Mutational analysis of a minibinder designed against a DUF2958 domain-containing protein

The target was a bacterial DUF2958 domain-containing protein, of which the sequence used may represent a single domain. Its modelled binding site spanned strands bearing aromatic and aliphatic side chains, neighboring loops and part of a helix, and included several glutamates.

Target sequence: MELIPTNIEQRLPPLYATEHVKLGDKIVHVKLFTPWTNWTWFVIEYNPETRICWGLVEGHETEWGYFSLDEIEAVEGRGGLRIERDIHFSVSSVRRLVEQGEIRGLV

Starting minibinder, 74 residues: MNELERLRERFKRLKRKRPSELTAEELEEAKRLYERAKAAYEESDGEDLGVGMFLFMVRSFLRAALEEAKKKEQ

The predicted pose of the binder on its target:
Amino acid sequence: MELIPTNIEQRLPPLYATEHVKLGDKIVHVKLFTPWTNWTWFVIEYNPETRICWGLVEGHETEWGYFSLDEIEAVEGRGGLRIERDIHFSVSSVRRLVEQGEIRGLV
Amino acid sequence: MNELERLRERFKRLKRKRPSELTAEELEEAKRLYERAKAAYEESDGEDLGVGMFLFMVRSFLRAALEEAKKKEQ
């Protein structure tokens, strides 16, 4: 599946563009997840030339970070499982995601 | 504290800065951190998802920092 479709790519801010936006007011446009673990990526910023994302990564802990879409796409789990885009995810602020229990370990 | 935990703590400190804000010394530290993270991932034979994801985050940060440094060399 396409992890960042073109229509979403066009709406994603470039890297550093939300730097002055309060943490809770930053907008998550894409949720990616492993179907075989509880790892989750919340994409806030994206550079289509380098395919580097910035956002929130949930694994052993929740942390801000840069991650490569190329590397995410290459991950393979047991049984050939792949990282997927949550097609039911609605564009949401970080604050709303924390309130809904989607983001752990913040605020 | 084991080696991986030390690497994670060093990375947390480095990534408090934007990639464009790294000093030359910090960029070299990021390169060393990447090499050590890569070695840790290879030691796990690529089977530890957490180490793999750490490696990917360090590599992505380094690539962003190198791209920003390249832009400044005009």
């Amino acid at each position: 599946m396409e992890l960042i479709p073109t229509n979403i790519e066009q709406r994603l801010p470039p890297l550093y563009a939300t730097e002055h936006v309060k943490l809770g007011d930053k907008i998550v446009h894409v949720k990616l997840f492993t179907p075989w673990t509880n790892w989750t990526w919340f994409v806030i910023e994206y550079n289509p030339e380098t395919r580097i994302c910035w956002g929130l990564v949930e694994g052993h802990e929740t942390e801000w970070g840069y991650f490569s879409l190329d590397e995410i796409e290459a991950v393979e789990g047991r049984g050939g499982l792949r990282i997927e885009r949550d097609i039911h995810f609605s564009v949401s602020s970080v604050r709303r995601l924390v309130e809904q229990g989607e983001i752990r370990g913040l605020v | 504290m084991n080696e991986l935990e030390r690497l994670r703590e060093r990375f947390k400190r480095l990534k408090r800065k934007r990639p464009s804000e790294l000093t030359a010394e910090e960029l070299e530290e990021a390169k060393r951190l990447y090499e050590r993270a890569k070695a840790a991932y290879e030691e796990s034979d690529g089977e530890d998802l957490g180490v793999g994801m750490f490696l990917f985050m360090v590599r992505s940060f380094l690539r962003a920092a190198l791209e920003e440094a390249k832009k400044k060399e005009q």

In the starting model, binder helix 3 supplied most of the nonpolar contacts, including those of Met53 with target Trp39 and Trp41, while its Arg59 paired with target Glu71. On binder helix 1, Lys12 and Lys15 formed salt bridges with target Glu61 and Glu63, respectively, and Lys15 also hydrogen-bonded to the backbone of target Trp64. In the following loop, binder Pro19 lay against target Tyr16 and Tyr66.

Each step introduced mutations into the binder and was compared with the baseline, the best design up to that point. All structures and outcomes described here were predicted by modelling, and none was checked by experiment.

Step 1. Arg18→Lys/Gly52→Arg altered a loop residue that formed a salt bridge with target Glu19 and a helix 3 residue with no consistent target contact. The pair was strongly favored by the calculation and became the baseline. Lys18 preserved the salt bridge, and Arg52 reached target Val75. Replacing glycine may have stabilized the helix while adding contact and a positive charge near an acidic surface, although this step did not separate the two mutations.

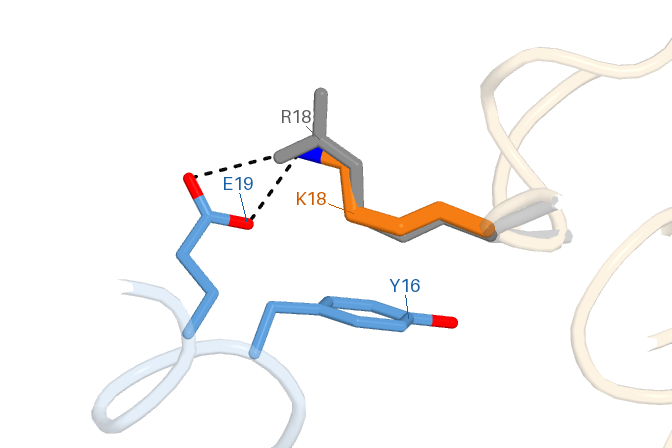
Binder Arg18→Lys beside target Tyr16 and Glu19, with the old side chain in gray, the new one in orange and target residues in blue. Each close-up shows one of several predicted models, with close polar atoms joined by dashes; only those that persist from model to model count as bonds in the text.

Step 2. Phe61→Leu replaced a helix 3 ring that rested against target Tyr66. The calculation disfavored the mutation, and Phe61 was retained. Leu61 still touched Tyr66, and binder Lys18 gained a contact with target Tyr16. The smaller, branched side chain probably covered the tyrosine less effectively than another aromatic ring did.

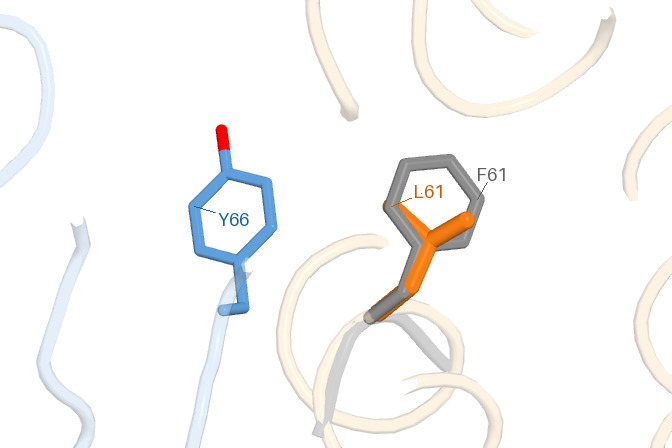
Binder Phe61→Leu with target Tyr66.

Step 3. Met57→Arg/Ser60→Ile changed the middle of helix 3. Met57 had contacted target Val57 and Glu63, while Ser60 had sat against target Tyr66 and Phe67 and hydrogen-bonded to the backbone of target Ser68. This combination was strongly disfavored and was discarded. The binder could no longer be placed reliably, so no new contacts could be assigned. Isoleucine may have been too bulky for the close approach at position 60, or arginine may have brought charge into a partly nonpolar patch.

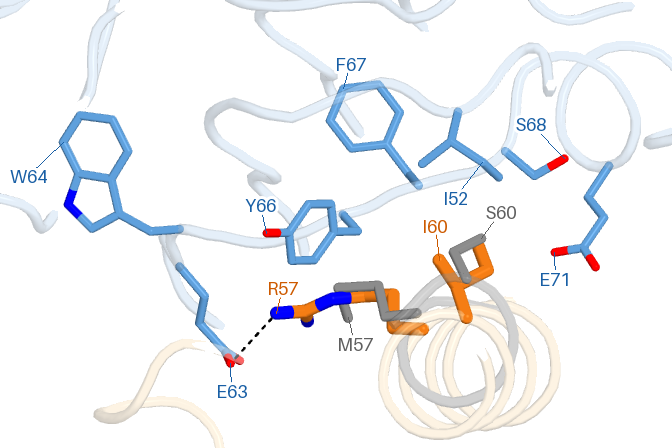
Binder Met57→Arg/Ser60→Ile among target residues including Glu63, Tyr66, Phe67 and Ser68.

Step 4. In Arg52→Ile/Ser60→His, the arginine touching target Val75 was exchanged together with the serine facing target Tyr66, Phe67 and Ser68. The calculation strongly disfavored the pair, leaving the baseline unchanged. No dependable arrangement of the complex emerged. As in step 3, position 60 had been enlarged, which suggested crowding against the target strand, but the loss of Arg52 could also have contributed.

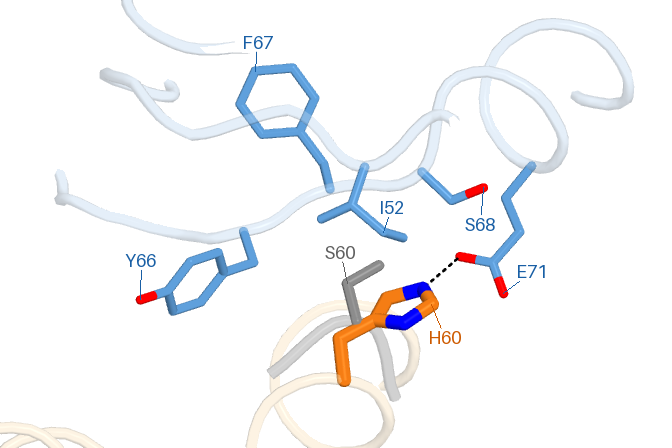
Binder Ser60→His with target Ile52, Tyr66, Phe67, Ser68 and Glu71.

Step 5. Ala64→Arg lengthened a helix 3 side chain that had only grazed target Tyr16 and Ile52. The mutation was disfavored and was not kept. Arg64 made fuller contacts, with target Leu15, Ile52 and Tyr66, so added contact alone did not account for the result. The cost of confining a flexible, charged side chain among largely nonpolar neighbors may have outweighed the extra packing.

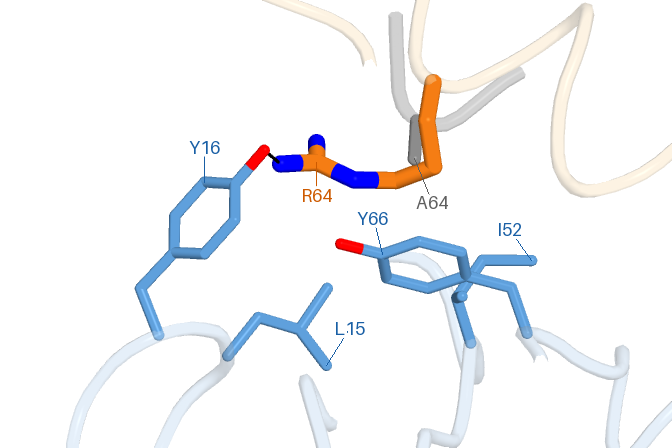
Binder Ala64→Arg near target Leu15, Tyr16, Ile52 and Tyr66.

Step 6. Leu49→Phe was introduced near the start of helix 3, where leucine touched target Thr37 and Trp39. Favored by the calculation, this design became the new baseline. Phe49 kept those neighbors and also reached target Thr34, Trp36, Trp41 and Val75. Binder Phe56 gained contact with Val75 as well, while binder Arg52 lost it. The broad, flat ring appeared to fill this tryptophan-rich pocket more completely than leucine had.

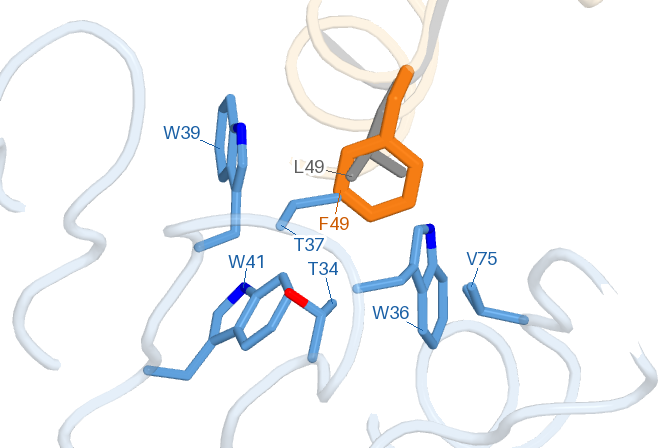
Binder Leu49→Phe with target Thr34, Trp36, Thr37, Trp39, Trp41 and Val75.

Step 7. Phe49→Pro substituted the ring lying among target Trp36, Trp39, Trp41 and their neighbors. The variant was strongly disfavored, and Phe49 stayed. Pro49 made only a marginal contact with target Trp39. Its compact side chain presumably left the pocket mostly empty, and its constrained backbone may also have altered the beginning of the helix.

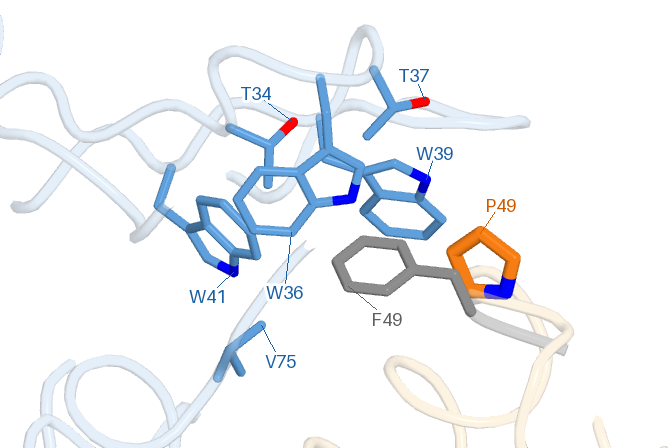
Binder Phe49→Pro among target residues including Trp36, Trp39 and Trp41.

Step 8. Phe56→Met changed the helix 3 residue lying against target Glu71 and Val75. The calculation was essentially indifferent, so the baseline kept phenylalanine. Met56 contacted target Phe67, Glu71 and Ile72. Elsewhere, binder Arg52 regained target Val75, binder Phe49 lost target Thr37, and binder Arg63 lost a hydrogen bond to target Ser68. A flexible nonpolar chain seemed able to stand in for the ring, with gains and losses roughly cancelling.

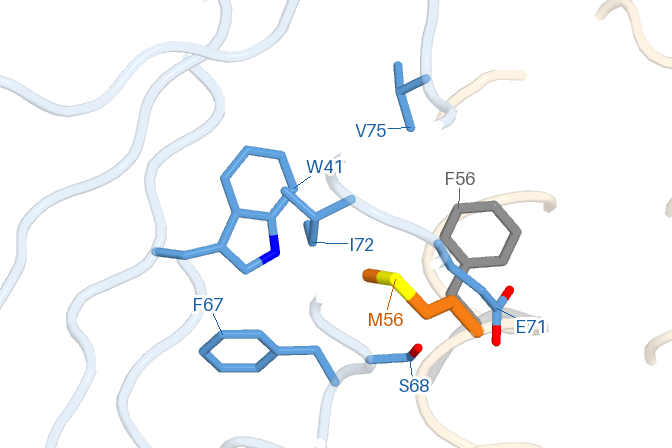
Binder Phe56→Met with nearby target residues including Phe67, Glu71, Ile72 and Val75.

Step 9. Phe56→Trp placed a larger ring at the same position, in place of the phenylalanine beside target Glu71 and Val75. It was disfavored by the calculation and set aside. Trp56 touched the same partners and binder Glu68 gained contact with target Tyr16, but binder Phe49 lost target Trp41. The indole found no additional partner and may have shifted the helix enough to disturb the neighboring pocket.

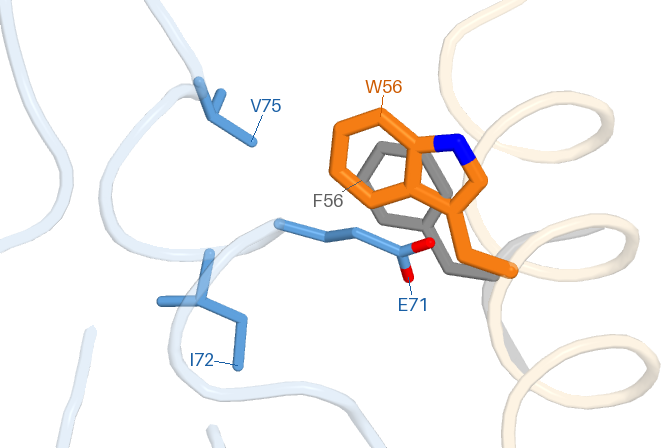
Binder Phe56→Trp with target Glu71, Ile72 and Val75.

Step 10. Phe49→Tyr/Ala64→Pro added a hydroxyl to the ring in the target's tryptophan-rich pocket and replaced the alanine that lightly brushed target Tyr16 and Ile52. Together the mutations were strongly disfavored, and neither was carried forward. Tyr49 retained only target Trp36 and Trp39, and Pro64 scarcely reached Tyr16. Binder Arg8 gained a salt bridge with target Glu63, whereas binder Lys18 lost its packing against target Glu19 and binder Arg63 its hydrogen bond to target Ser68. Proline, which lacks a backbone amide hydrogen, probably distorted helix 3, and the hydroxyl may have suited the pocket poorly.

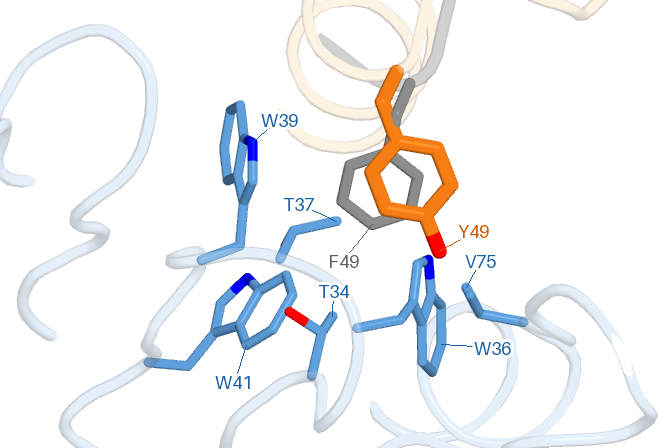
Binder Phe49→Tyr with target Thr34, Trp36, Thr37, Trp39, Trp41 and Val75.

Step 11. Phe49→Tyr was next made alone, replacing the ring that touched target Thr34, Trp36, Thr37, Trp39, Trp41 and Val75. The calculation disfavored it, and the baseline stood. Tyr49 hydrogen-bonded to Trp36, but its packing was limited to Trp36 and Thr37. Accommodating the hydroxyl apparently cost more nonpolar contact than the new bond repaid. The larger penalty in step 10 suggested that Ala64→Pro had carried a cost of its own.

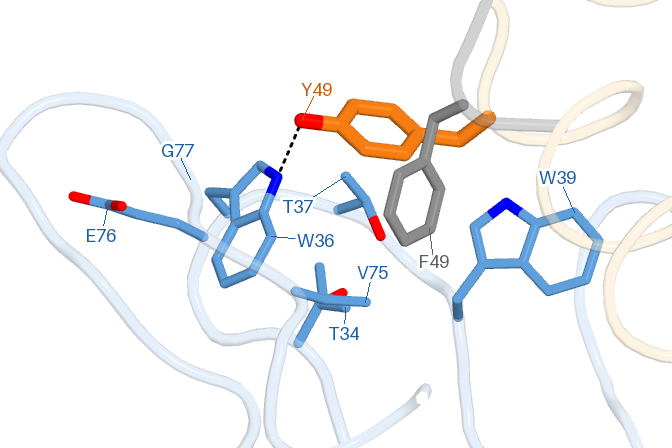
Binder Phe49→Tyr among target residues including Trp36, Thr37, Trp39 and Val75.

Step 12. Lys18→Arg/Ser60→Ala restored the original loop residue opposite target Glu19 and removed the serine hydroxyl that bonded to the backbone of target Ser68. The outcome was approximately neutral, and the pair was not adopted. Arg18 kept the salt bridge and touched target Tyr16, but lay near the like charge of target Lys26; binder Glu21 similarly approached target Glu19. Ala60 stayed against target Tyr66 and Phe67 without the hydrogen bond, and binder Phe49 lost target Trp41. Either basic residue seemed acceptable at position 18, hinting that Gly52→Arg had mattered more in step 1, although no variant isolated it.

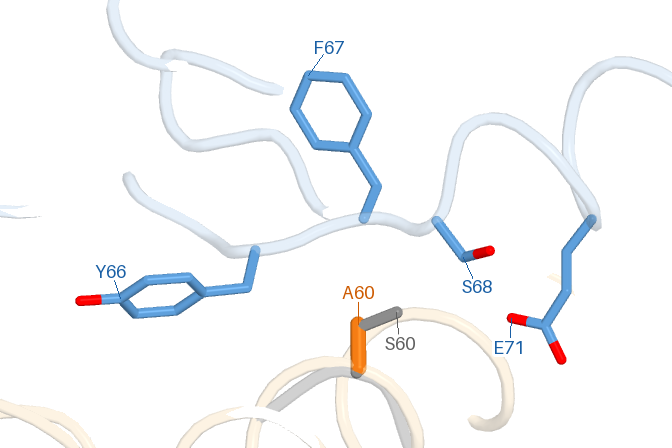
Binder Ser60→Ala with target Tyr66, Phe67, Ser68 and Glu71.

Step 13. Ser60→Ala alone trimmed the serine that met target Tyr66, Phe67 and the Ser68 backbone. It was neither appreciably favored nor disfavored, and serine remained in the baseline. Ala60 preserved the contacts with the aromatic residues but gave up the hydrogen bond, and binder Phe49 again lost target Trp41. Taken with steps 3 and 4, this suggested that small size mattered more than hydrogen bonding at position 60.

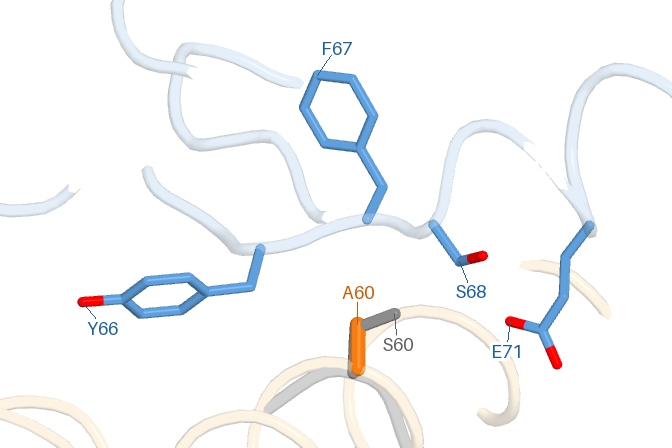
Binder Ser60→Ala, shown beside target Tyr66, Phe67, Ser68 and Glu71.

Step 14. Phe56→Trp/Arg63→Gln combined two helix 3 mutations. Phe56 had contacted target Glu71 and Val75, while Arg63 had lain against target Ile52 and hydrogen-bonded to target Ser68 and the backbone of target Thr50. The design was strongly disfavored by the calculation and was dropped. Trp56 retained only Glu71, and Gln63 just skimmed Ile52. Because the penalty exceeded that of Phe56→Trp alone, the shorter glutamine may have removed support that mattered once tryptophan had perturbed the interface.

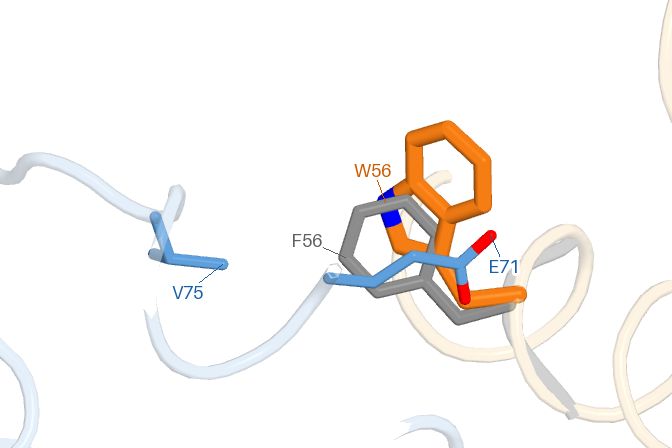
Binder Phe56→Trp with target Glu71 and Val75.

Step 15. Lys18→Phe/Ala64→Lys replaced the loop lysine paired with target Glu19 and the alanine at the edge of target Tyr16 and Ile52. The calculation disfavored this pair, and the baseline was retained. Phe18 touched Glu19 but could not form a salt bridge, while Lys64 contacted target Leu15, Tyr16 and Tyr66. Binder Arg8 gained target His60, and binder Arg63 lost its bond to target Ser68. The missing ion pair, a long charged residue at position 64 as in step 5, or both could have been responsible.

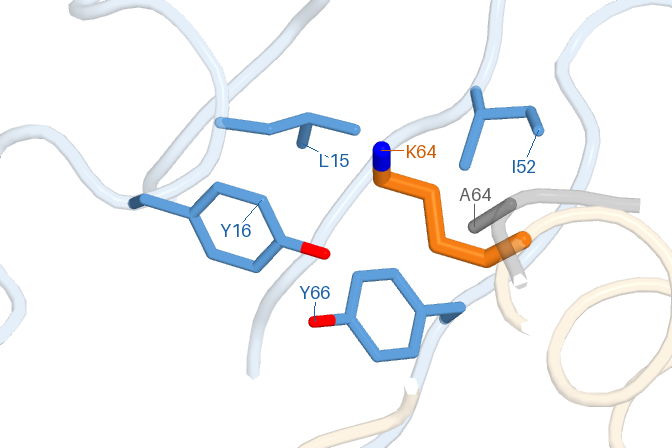
Binder Ala64→Lys near target Leu15, Tyr16, Ile52 and Tyr66.

Step 16. Ser60→Ala/Arg63→Glu removed the hydroxyl bonded to the target Ser68 backbone and reversed the charge of the residue contacting target Thr50, Ile52 and Ser68. The calculation showed no clear preference, so the baseline did not change. Ala60 still met target Tyr66 and Phe67, binder Glu63 only grazed Ile52, and binder Phe49 lost target Trp41. The lost contacts did not explain the neutral result. The Arg63 hydrogen bonds appeared dispensable, at least with phenylalanine at position 56.

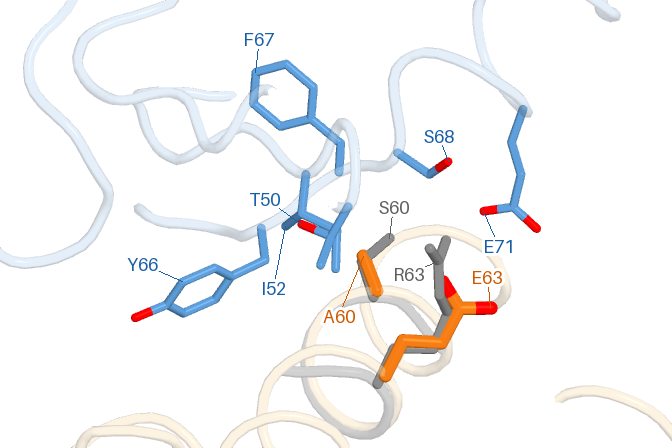
Binder Ser60→Ala/Arg63→Glu among target residues including Thr50, Ile52, Tyr66, Phe67 and Ser68.

The best design overall was that of step 6, carrying Arg18→Lys/Leu49→Phe/Gly52→Arg. It was strongly favored over the starting design, and its interface was predicted with confidence.

Final sequence: MNELERLRERFKRLKRKKPSELTAEELEEAKRLYERAKAAYEESDGEDFGVRMFLFMVRSFLRAALEEAKKKEQ

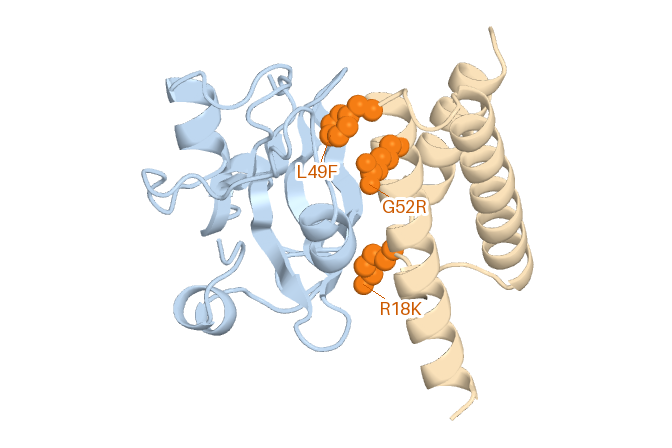
The final complex, with the target in pale blue, the binder in pale orange and side chains that differ from the start as orange spheres.

Overall, the predictions favored a binder that laid a closely fitting, largely nonpolar helix across the site. The clearest preference was for phenylalanine at binder position 49, among target Trp36, Trp39 and Trp41, where leucine, tyrosine and especially proline fared less well. Phenylalanine was also preferred to leucine at position 61, against target Tyr66. Position 56 accepted phenylalanine or methionine, position 60 suited a small residue such as serine or alanine, and position 64 did best as alanine. Binder Met53 and Met57 completed this face, although neither was varied alone.

Around that core, the favored models paired binder Lys12, Lys15, Arg59 and either lysine or arginine at position 18 with target glutamates; of these positions, only 18 was varied. Binder Arg52 arrived in a strongly favored pair but kept no steady target contact in the final model, whereas Arg63 formed hydrogen bonds yet appeared replaceable. The predictions argued against tryptophan at position 56, long basic residues or proline at position 64 and, on the evidence of paired mutations only, bulky side chains at position 60.